# Fitting an antibody to a Kutzneria anti-sigma factor antagonist

The surface this antibody covers on its target, an anti-sigma factor antagonist from Kutzneria, is mostly helices and loops. It mixes hydrophobic side chains with charged residues and exposed backbone groups that can form hydrogen bonds.

Target sequence: MTDPHSTLEVVREDEEHAVVVRVLGELDMATTPLLAQRLYEAESTVVPPTPVVLDLGRLRFIGSTGLALLIEHHRRCAELGIELRLVADHNAVLKPLHLTSLDTIFTVVPTMRQALDIEG

Starting antibody Fv: VH: QVQLVQSGAEVKKPGASVKVSCKASGYTFINSIIHWVRQAPGQGLEWMGWIFPLYDFANYTQMFQGRVTMTRDTSISTAYMEVSRLRSDDTAVYYCARIGSGRSYPYALDVWGKGTTVTVSS VL: QSALTQPPSASGSPGQSVTISCTGTSSDVRYRRYVSWYQQHPGKAPKLMIYETSKRPSGVPDRFSGSKSGNTASLTVSGLQAEDEADYYCSSRGFFGKLVFGGGTKLTVL

Predicted complex (target, then binder):
């Protein structure tokens, strides 16, 4: 059931060489279930070496439950041989990742072009 | 200052186990990932795995065939690496090292312990 | 996991420049961004010399420089000094925080 007052929007776009999940809004205890469902769906349809790309460029906030979700899905992708790439270039996402050192085990790139391996 | 202090040298027989400690000081232990790297005599550096102290989980290279366990004790800011069923080719210096993050040398091992020599001989 | 290939040895005379190469496979995009270099003297732990392909940590002399072209990273040591004689290792990252090391290069100052 879709929550019409949700502070999170999740949009999926299938590219030729990636499955892209875009996130807009805030990722906290109330909104993580929506993203979790969409990530499970994307991970279930991808065939390695095709990556799942999670675009966090429009995310305004990520709380501790959001970070835990990212950990679980990186672990799941690693077990399945799927690469999970995060797109972020702003402090709302980068600062929490740096403070927890999760940036050292996550694949984080600043642009969608880099996440898709498009030079330019 | 940031330091990683390792336990002393060990001499073991084949089939035994060894547990090397790595005590951290000068930073918030649970927020940094500790990597373990070994170096056999005359050989290069070999990555073994990492432990993430905050969530108590680790990732290992497959070549150790389930013989390596990485743990930690957050109350004393200490990481541990244990190798079981030792073989003579496990003779090496074992290093712990901290991975940098954010603006502090990201994705590089910026602080190393001095190493723990483990000798496996019959 | 991708291997990193380094020459086993390199040499130069005091005051000269030496370049050590580190070549990965073409498929490892992450290698191209996050190459680090370590110096190791006999009996000592490795020391970080270059991070993020070309950046120097505080305290590393500017005669150490890093660069990259395609799948090859390079460490250049200019103005060679006797204390530069050491083993040098490149490293890159892989998925889920894995690290890969090159085989090492023994640098001799003649």
């Amino acid at each position: 059931m879709t929550d019409p007052h949700s502070t999170l929007e999740v949009v999926r776009e299938d590219e030729e060489h990636a499955v892209v999940v875009r996130v807009l809004g805030e990722l906290d205890m109330a909104t993580t279930p929506l993203l979790a469902q969409r990530l499970y769906e994307a991970e279930s349809t991808v065939v390695p070496p095709t990556p799942v790309v999670l675009d966090l460029g429009r995310l305004r906030f990520i709380g501790s439950t959001g970070l835990a979700l990212l950990i679980e899905h990186h672990r799941r992708c690693a077990e399945l041989g799927i690469e999970l790439r995060l797109v972020a270039d702003h402090n709302a996402v980068l600062k929490p990742l740096h403070l927890t050192s999760l940036d050292t085990i996550f694949t984080v790139v600043p642009t969608m072009r880099q996440a898709l391996d498009i030079e330019g | 200052q940031v330091q990683l202090v390792q336990s002393g040298a060990e001499v073991k027989k084949p089939g035994a186990s060894v547990k090397v400690s790595c005590k951290a000081s000068g930073y918030t232990f649970i927020n940094s990932i500790i990597h373990w790297v070994r170096q056999a005599p005359g050989q290069g550096l070999e990555w073994m795995g990492w432990i993430f102290p905050l969530y108590d989980f680790a990732n290992y290279t497959q070549m150790f065939q389930g013989r390596v366990t990485m743990t930690r004790d957050t109350s004393i800011s200490t990481a541990y690496m244990e190798v079981s069923r030792l073989r003579s080719d496990d003779t090496a210096v074992y290093y712990c090292a901290r991975i940098g993050s954010g603006r502090s040398y990201p994705y590089a091992l910026d602080v190393w312990g001095k190493g723990t020599t483990v000798t496996v001989s019959s | 996991q991708s291997a990193l290939t380094q020459p086993p040895s390199a040499s130069g005379s005091p005051g000269q420049s030496v370049t050590i190469s580190c070549t990965g496979t073409s498929s490892d995009v992450r290698y191209r961004r996050y190459v680090s270099w370590y110096q190791q003297h006999p009996g000592k732990a490795p020391k970080l010399m270059i991070y993020e392909t070309s950046k120097r940590p505080s305290g590393v002399p500017d005669r150490f420089s890093g660069s990259k072209s395609g799948n090859t990273a390079s460490l250049t040591v200019s103005g060679l000094q006797a204390e530069d004689e050491a083993d040098y290792y490149c490293s890159s990252r892989g998925f889920f925080g894995k690290l890969v090391f090159g085989g090492g290069t023994k640098l001799t100052v003649l």

Nothing here is measured in a lab: structures and outcomes alike are computed predictions. Antibody residues are labelled heavy or light and numbered sequentially along each chain. Each design makes one swap in the current lead, which at first is the starting antibody.

## 1. Light Y31F

Problem: Light Y31, in CDR-L1, has no stable contact with the target. After Y31F, does the antibody bind more or less avidly?

Solution: Apparently neither; predicted binding looks unchanged, and the swap is dropped. Phenylalanine only grazes target Q114 and D117, and the lost hydroxyl seems to contribute little at this stage.

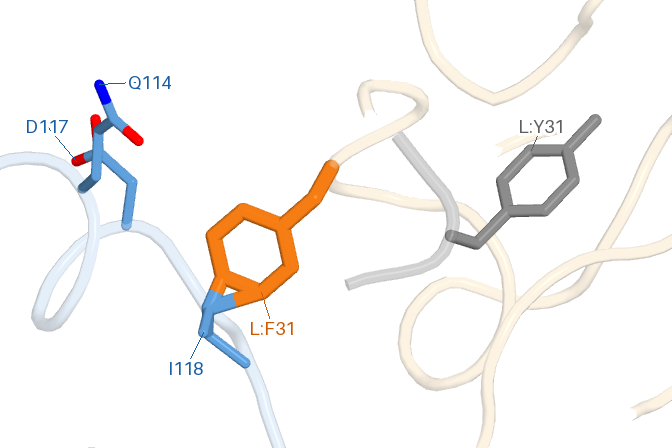
Light Y31F near target Q114, D117 and I118, with the old binder overlaid on the new pose, the old side chain gray, the new one orange and target residues blue. Here and below, any dashes link polar atoms that lie close in one sampled model; a bond that most other predictions lack is treated as absent in the text.

## 2. Heavy S101P

Problem: Heavy S101, in CDR-H3, rests against target S101 and hydrogen-bonds to it. Is S101P an upgrade over the current lead?

Solution: No, it is predicted to be a sideways move, so serine stays. Proline makes no lasting contact, the pose shifts, and heavy G102 loses its backbone hydrogen bond to target D103. New packing by heavy I33, F52 and Y55 may offset these losses.

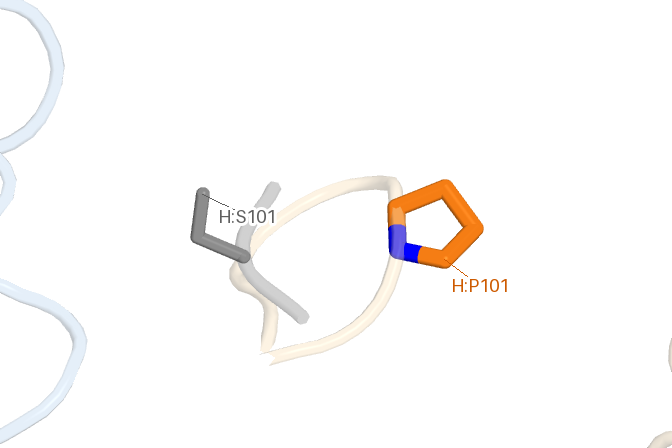
Heavy S101P, with the old binder overlaid on the new pose and no target residue near enough to draw.

## 3. Light G97N

Problem: Light G97, in CDR-L3, just brushes target T104 and I105. Is G97N affinity-enhancing, affinity-reducing or affinity-neutral?

Solution: Strongly affinity-reducing, by prediction, and glycine stays. No reliable pose emerges. The loop may need glycine's small size or its unusual backbone freedom.

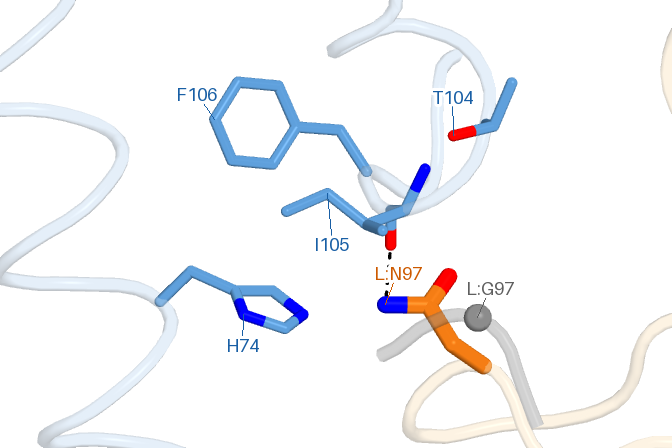
Light G97N with target H74, T104, I105 and F106.

## 4. Heavy I99A

Problem: Heavy I99, in CDR-H3, leans on target T104. Would I99A hurt how the antibody sticks?

Solution: Yes, it is predicted to hurt badly, so isoleucine remains. The variant cannot be placed with confidence. Alanine is probably too short to reach the threonine or to support its own loop.

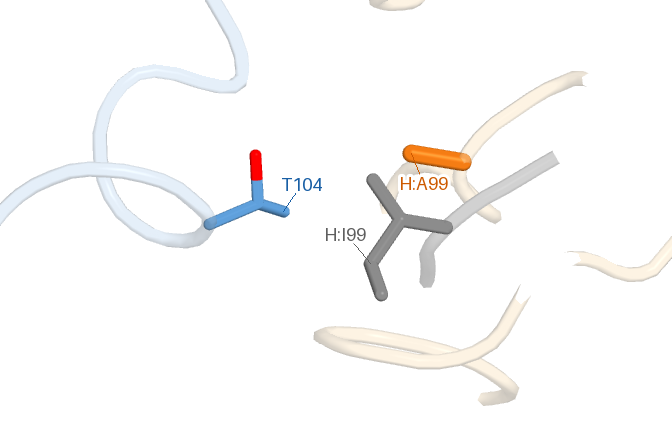
Heavy I99A beside target T104.

## 5. Heavy S32N

Problem: Heavy S32, in CDR-H1, makes glancing contact with target S101. Does S32N enhance binding?

Solution: No, modelled binding is essentially unaltered, and the current lead stands. Asparagine's contact is just as faint. Light R30 and Y31 gain contacts elsewhere, including a salt bridge from light R30 to target D117, without evident benefit.

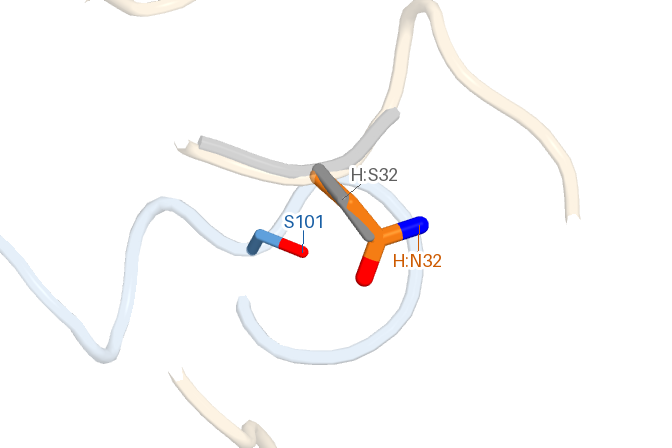
Heavy S32N beside target S101.

## 6. Light F95N

Problem: Light F95, in CDR-L3, lies against target E83. Which direction does affinity move with F95N?

Solution: Upward in the prediction, and this design becomes the current lead. Asparagine still meets target E83, which gains a salt bridge with light R33. A small polar amide plausibly suits this charged neighbour better than a hydrophobic ring does.

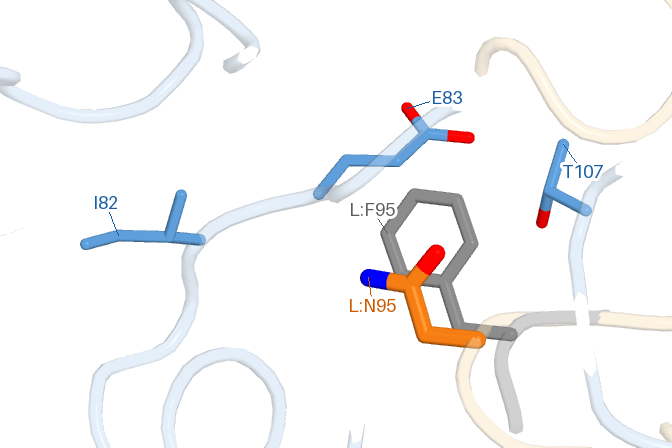
Light F95N with target I82, E83 and T107.

## 7. Heavy G100Y

Problem: Heavy G100, in CDR-H3, scarcely reaches target T104. After G100Y, does the antibody bind more or less avidly?

Solution: Far less avidly, the prediction suggests, and the swap is discarded. There is no dependable pose to inspect, but a bulky ring could crowd or reshape the loop.

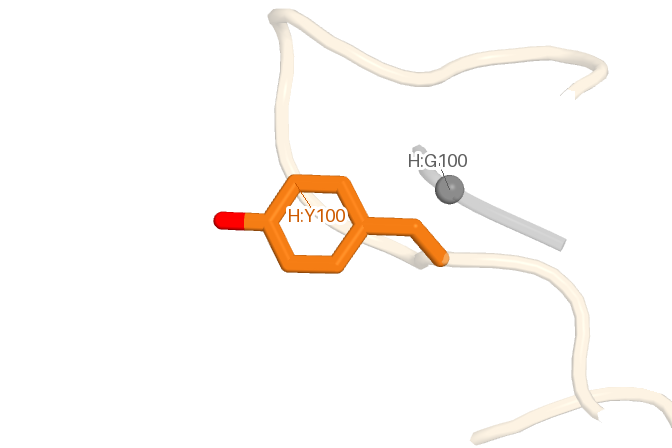
Heavy G100Y, with no target residue near enough to draw.

## 8. Light G97Y

Problem: In the current lead, light G97 shares a backbone-to-backbone hydrogen bond with target I105. Is G97Y an upgrade?

Solution: No, it is a steep predicted downgrade, and glycine is kept. As with asparagine, the pose is uncertain. Two backbones this close may leave little room for a side chain.

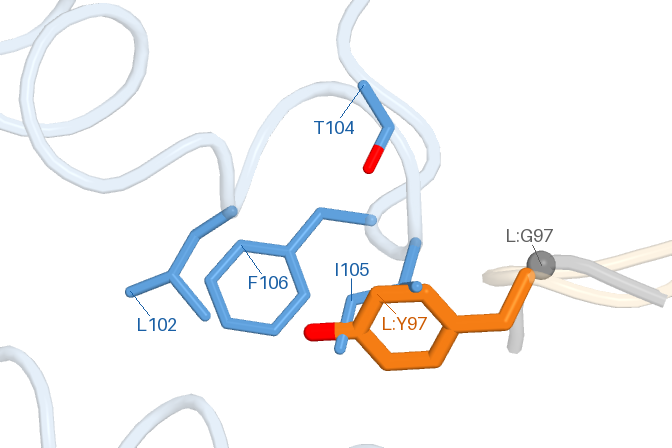
Light G97Y overlaid on the earlier design's pose, with target L102, T104, I105 and F106.

## 9. Heavy F57G

Problem: Heavy F57, in CDR-H2, covers target I71, R75 and I105. Is F57G affinity-enhancing, affinity-reducing or affinity-neutral?

Solution: About affinity-neutral, as computed, so it is not adopted. Glycine only skims target R75, and the pose shifts. Heavy F52 trades target I105 for I71, while heavy S101 gains a hydrogen bond to the backbone of target H98. This rearrangement may compensate for the missing ring.

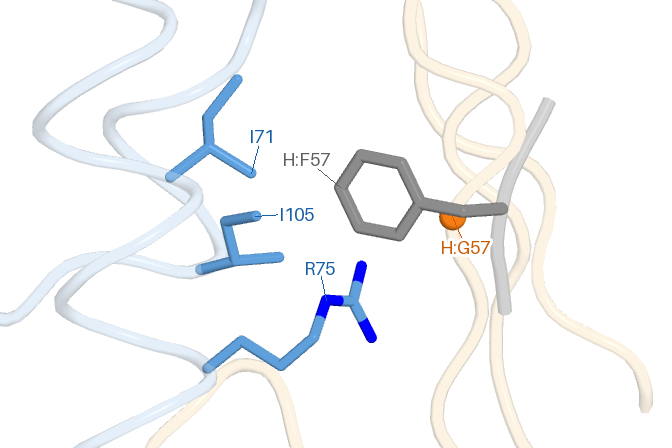
Heavy F57G with target I71, R75 and I105.

## 10. Light F96T

Problem: Light F96, in CDR-L3, nestles against target H74, R75, A78 and I105. Would F96T hurt how the antibody sticks?

Solution: Yes, it is predicted to hurt severely, and phenylalanine stays. No convincing pose results. Threonine, short and polar, probably cannot cover the helical surface that the ring spans.

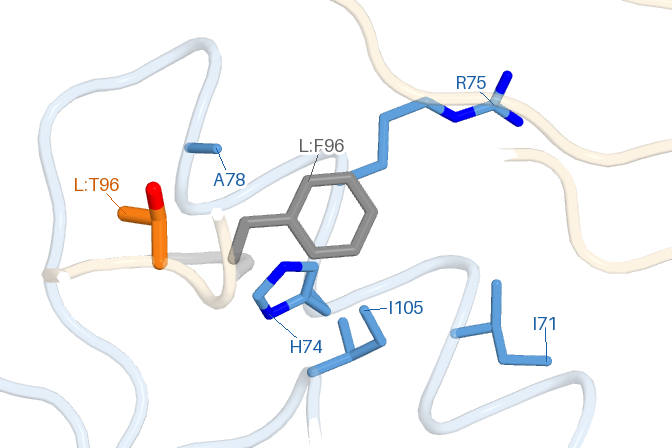
Light F96T with target I71, H74, R75, A78 and I105.

## 11. Heavy F52L

Problem: Heavy F52, in CDR-H2, presses against target S101, L102 and I105. Does F52L enhance binding?

Solution: Yes, it enhances predicted binding and joins light F95N in the current lead. Leucine keeps only the packing against target L102, and the salt bridge between light R33 and target E83 disappears. These contacts do not explain the gain, though a smaller hydrophobic side chain may fit more easily.

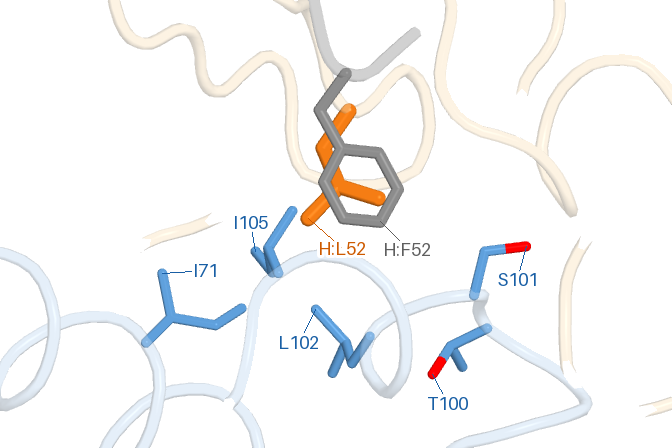
Heavy F52L with target I71, T100, S101, L102 and I105.

## 12. Heavy F57Y

Problem: Heavy F57 now sits against target I71 and R75. Which direction does affinity move with F57Y?

Solution: Upward, as modelled, and the swap is carried forward. Tyrosine keeps both contacts, adds packing against target H74, and hydrogen-bonds to H74 and the backbone of R75. Heavy W50 also reaches target H74, and heavy Y107 gains a hydrogen bond to the backbone of target D103. The new hydroxyl likely helps by anchoring a ring that already fits.

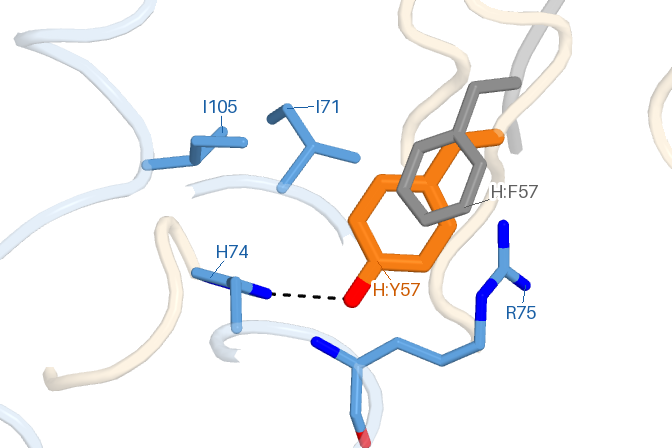
Heavy F57Y with target I71, H74, R75 and I105.

## 13. Heavy W50T

Problem: Heavy W50, in CDR-H2, spans target H74 and I105. After W50T, does the antibody bind more or less avidly?

Solution: Much less avidly, by prediction, so tryptophan remains. Threonine hardly reaches target I105, and heavy Y57 and Y107 lose their hydrogen bonds to the target. The broad indole ring appears both to fill space and to hold its neighbours in position.

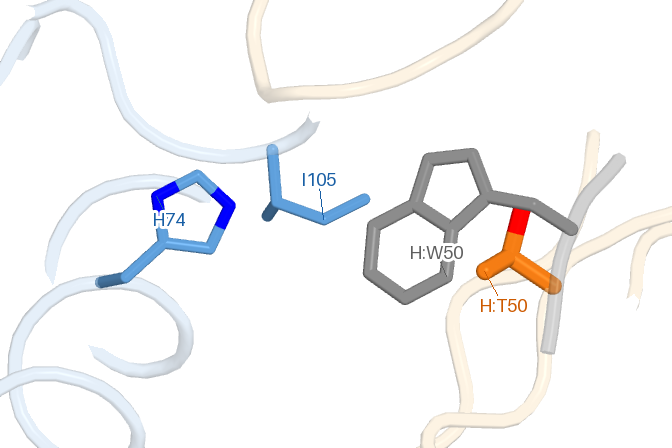
Heavy W50T with target H74 and I105.

## 14. Heavy Y107R

Problem: Heavy Y107, in CDR-H3, lies across target D103 and T104 and hydrogen-bonds to the D103 backbone. Is Y107R an upgrade?

Solution: No, it is a computed downgrade and is set aside. Arginine forms a salt bridge with target D103 but gives up tyrosine's packing and backbone bond. Charged groups must shed water to pair, so the bridge may not repay those losses.

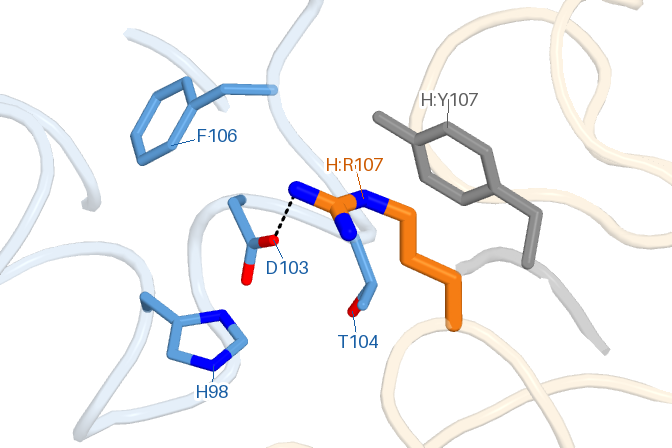
Heavy Y107R with target H98, D103, T104 and F106.

## 15. Light G97P

Problem: Light G97 still has its backbone hydrogen bond to target I105. Is G97P affinity-enhancing, affinity-reducing or affinity-neutral?

Solution: Sharply affinity-reducing in the prediction, leaving the current lead unchanged. Proline contacts target H74 and I105, but the hydrogen bond is gone. Its lack of a backbone NH may contribute. Since asparagine and tyrosine have that NH and also fare badly, the shared cause is more likely a need for glycine's size or flexibility.

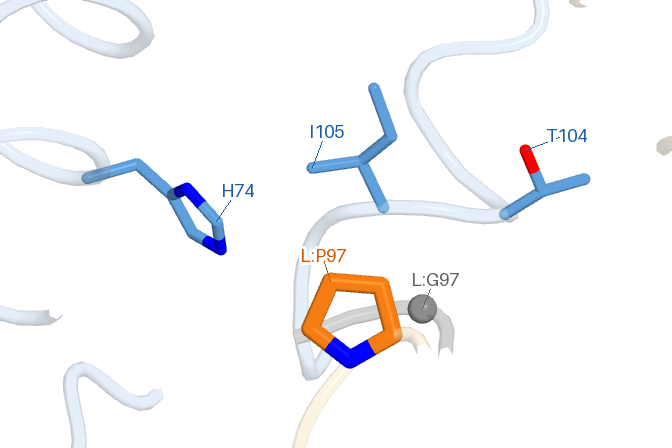
Light G97P with target H74, T104 and I105.

## 16. Heavy Y57L

Problem: Heavy Y57 contacts target I71, H74 and R75, hydrogen-bonding to the latter two. Would Y57L hurt how the antibody sticks?

Solution: Yes, it is expected to hurt, and tyrosine stays. Leucine retains only the contact with target I71. Given that glycine roughly matches phenylalanine in an earlier lead, tyrosine's advantage probably comes more from hydrogen bonding than from bulk.

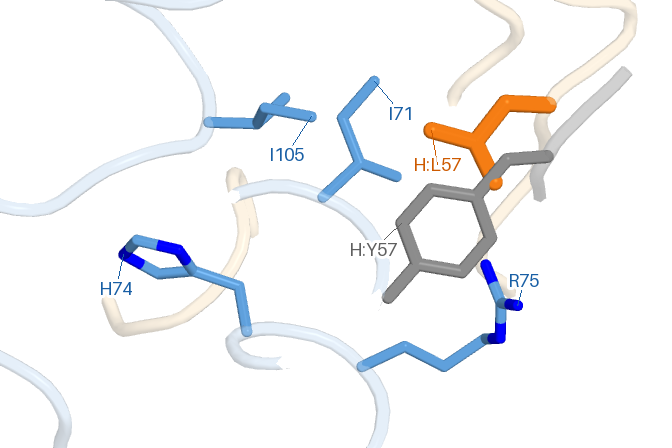
Heavy Y57L with target I71, H74, R75 and I105.

## 17. Heavy L52F

Problem: Heavy L52 now touches target I71 and L102. With heavy Y57 in place, does reverting through L52F enhance binding?

Solution: No, it reduces predicted binding, so leucine is retained. Phenylalanine keeps both contacts and adds target I105, but heavy Y107 loses its bond to the target D103 backbone, and heavy I33 and light R30 lose some packing. Leucine comes out ahead in both comparisons, suggesting that the larger ring disturbs the wider fit.

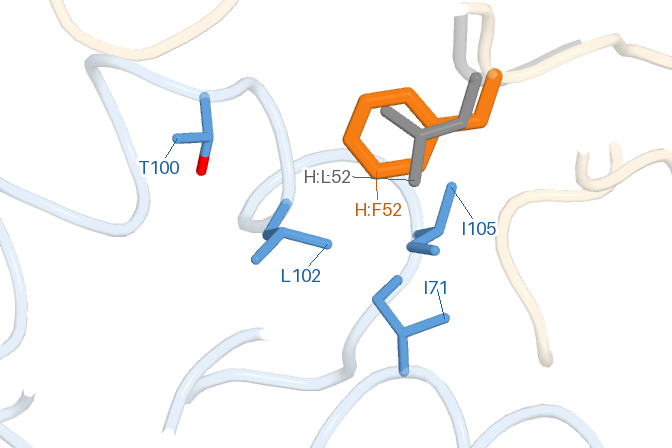
Heavy L52F with target I71, T100, L102 and I105.

## What this target wants

The best design combines light F95N + heavy F52L + heavy F57Y. It is predicted to bind far better than the starting antibody, and its interface is modelled with confidence.

Final sequence: VH: QVQLVQSGAEVKKPGASVKVSCKASGYTFINSIIHWVRQAPGQGLEWMGWILPLYDYANYTQMFQGRVTMTRDTSISTAYMEVSRLRSDDTAVYYCARIGSGRSYPYALDVWGKGTTVTVSS VL: QSALTQPPSASGSPGQSVTISCTGTSSDVRYRRYVSWYQQHPGKAPKLMIYETSKRPSGVPDRFSGSKSGNTASLTVSGLQAEDEADYYCSSRGNFGKLVFGGGTKLTVL

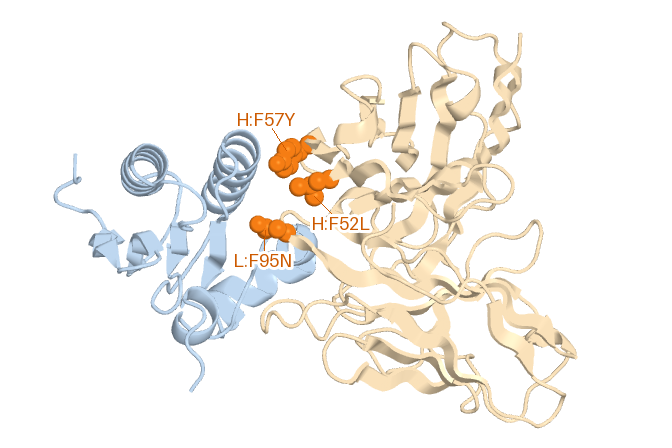
The whole final complex, with the target pale blue, the antibody pale orange and side chains that differ from the start as orange spheres.

Around target I71, H74, R75, A78 and I105, the predictions favor aromatic side chains: tryptophan at heavy 50, phenylalanine at light 96 and a hydrogen-bonding tyrosine at heavy 57. At heavy 52, against target I71 and L102, they prefer leucine to phenylalanine.

Along target D103 to I105, they favor isoleucine at heavy 99 for packing, tyrosine at heavy 107 for packing and a hydrogen bond, and glycine at light 97, where the two backbones meet. Near target E83 and T107, they prefer polar asparagine at light 95 to a hydrophobic ring.

The predictions argue against shrinking heavy W50, heavy I99 or light F96, and against trading heavy Y107 for a salt bridge. They also discourage replacing light G97 or putting a bulky ring at heavy G100: a glycine with little target contact does not necessarily mark spare room.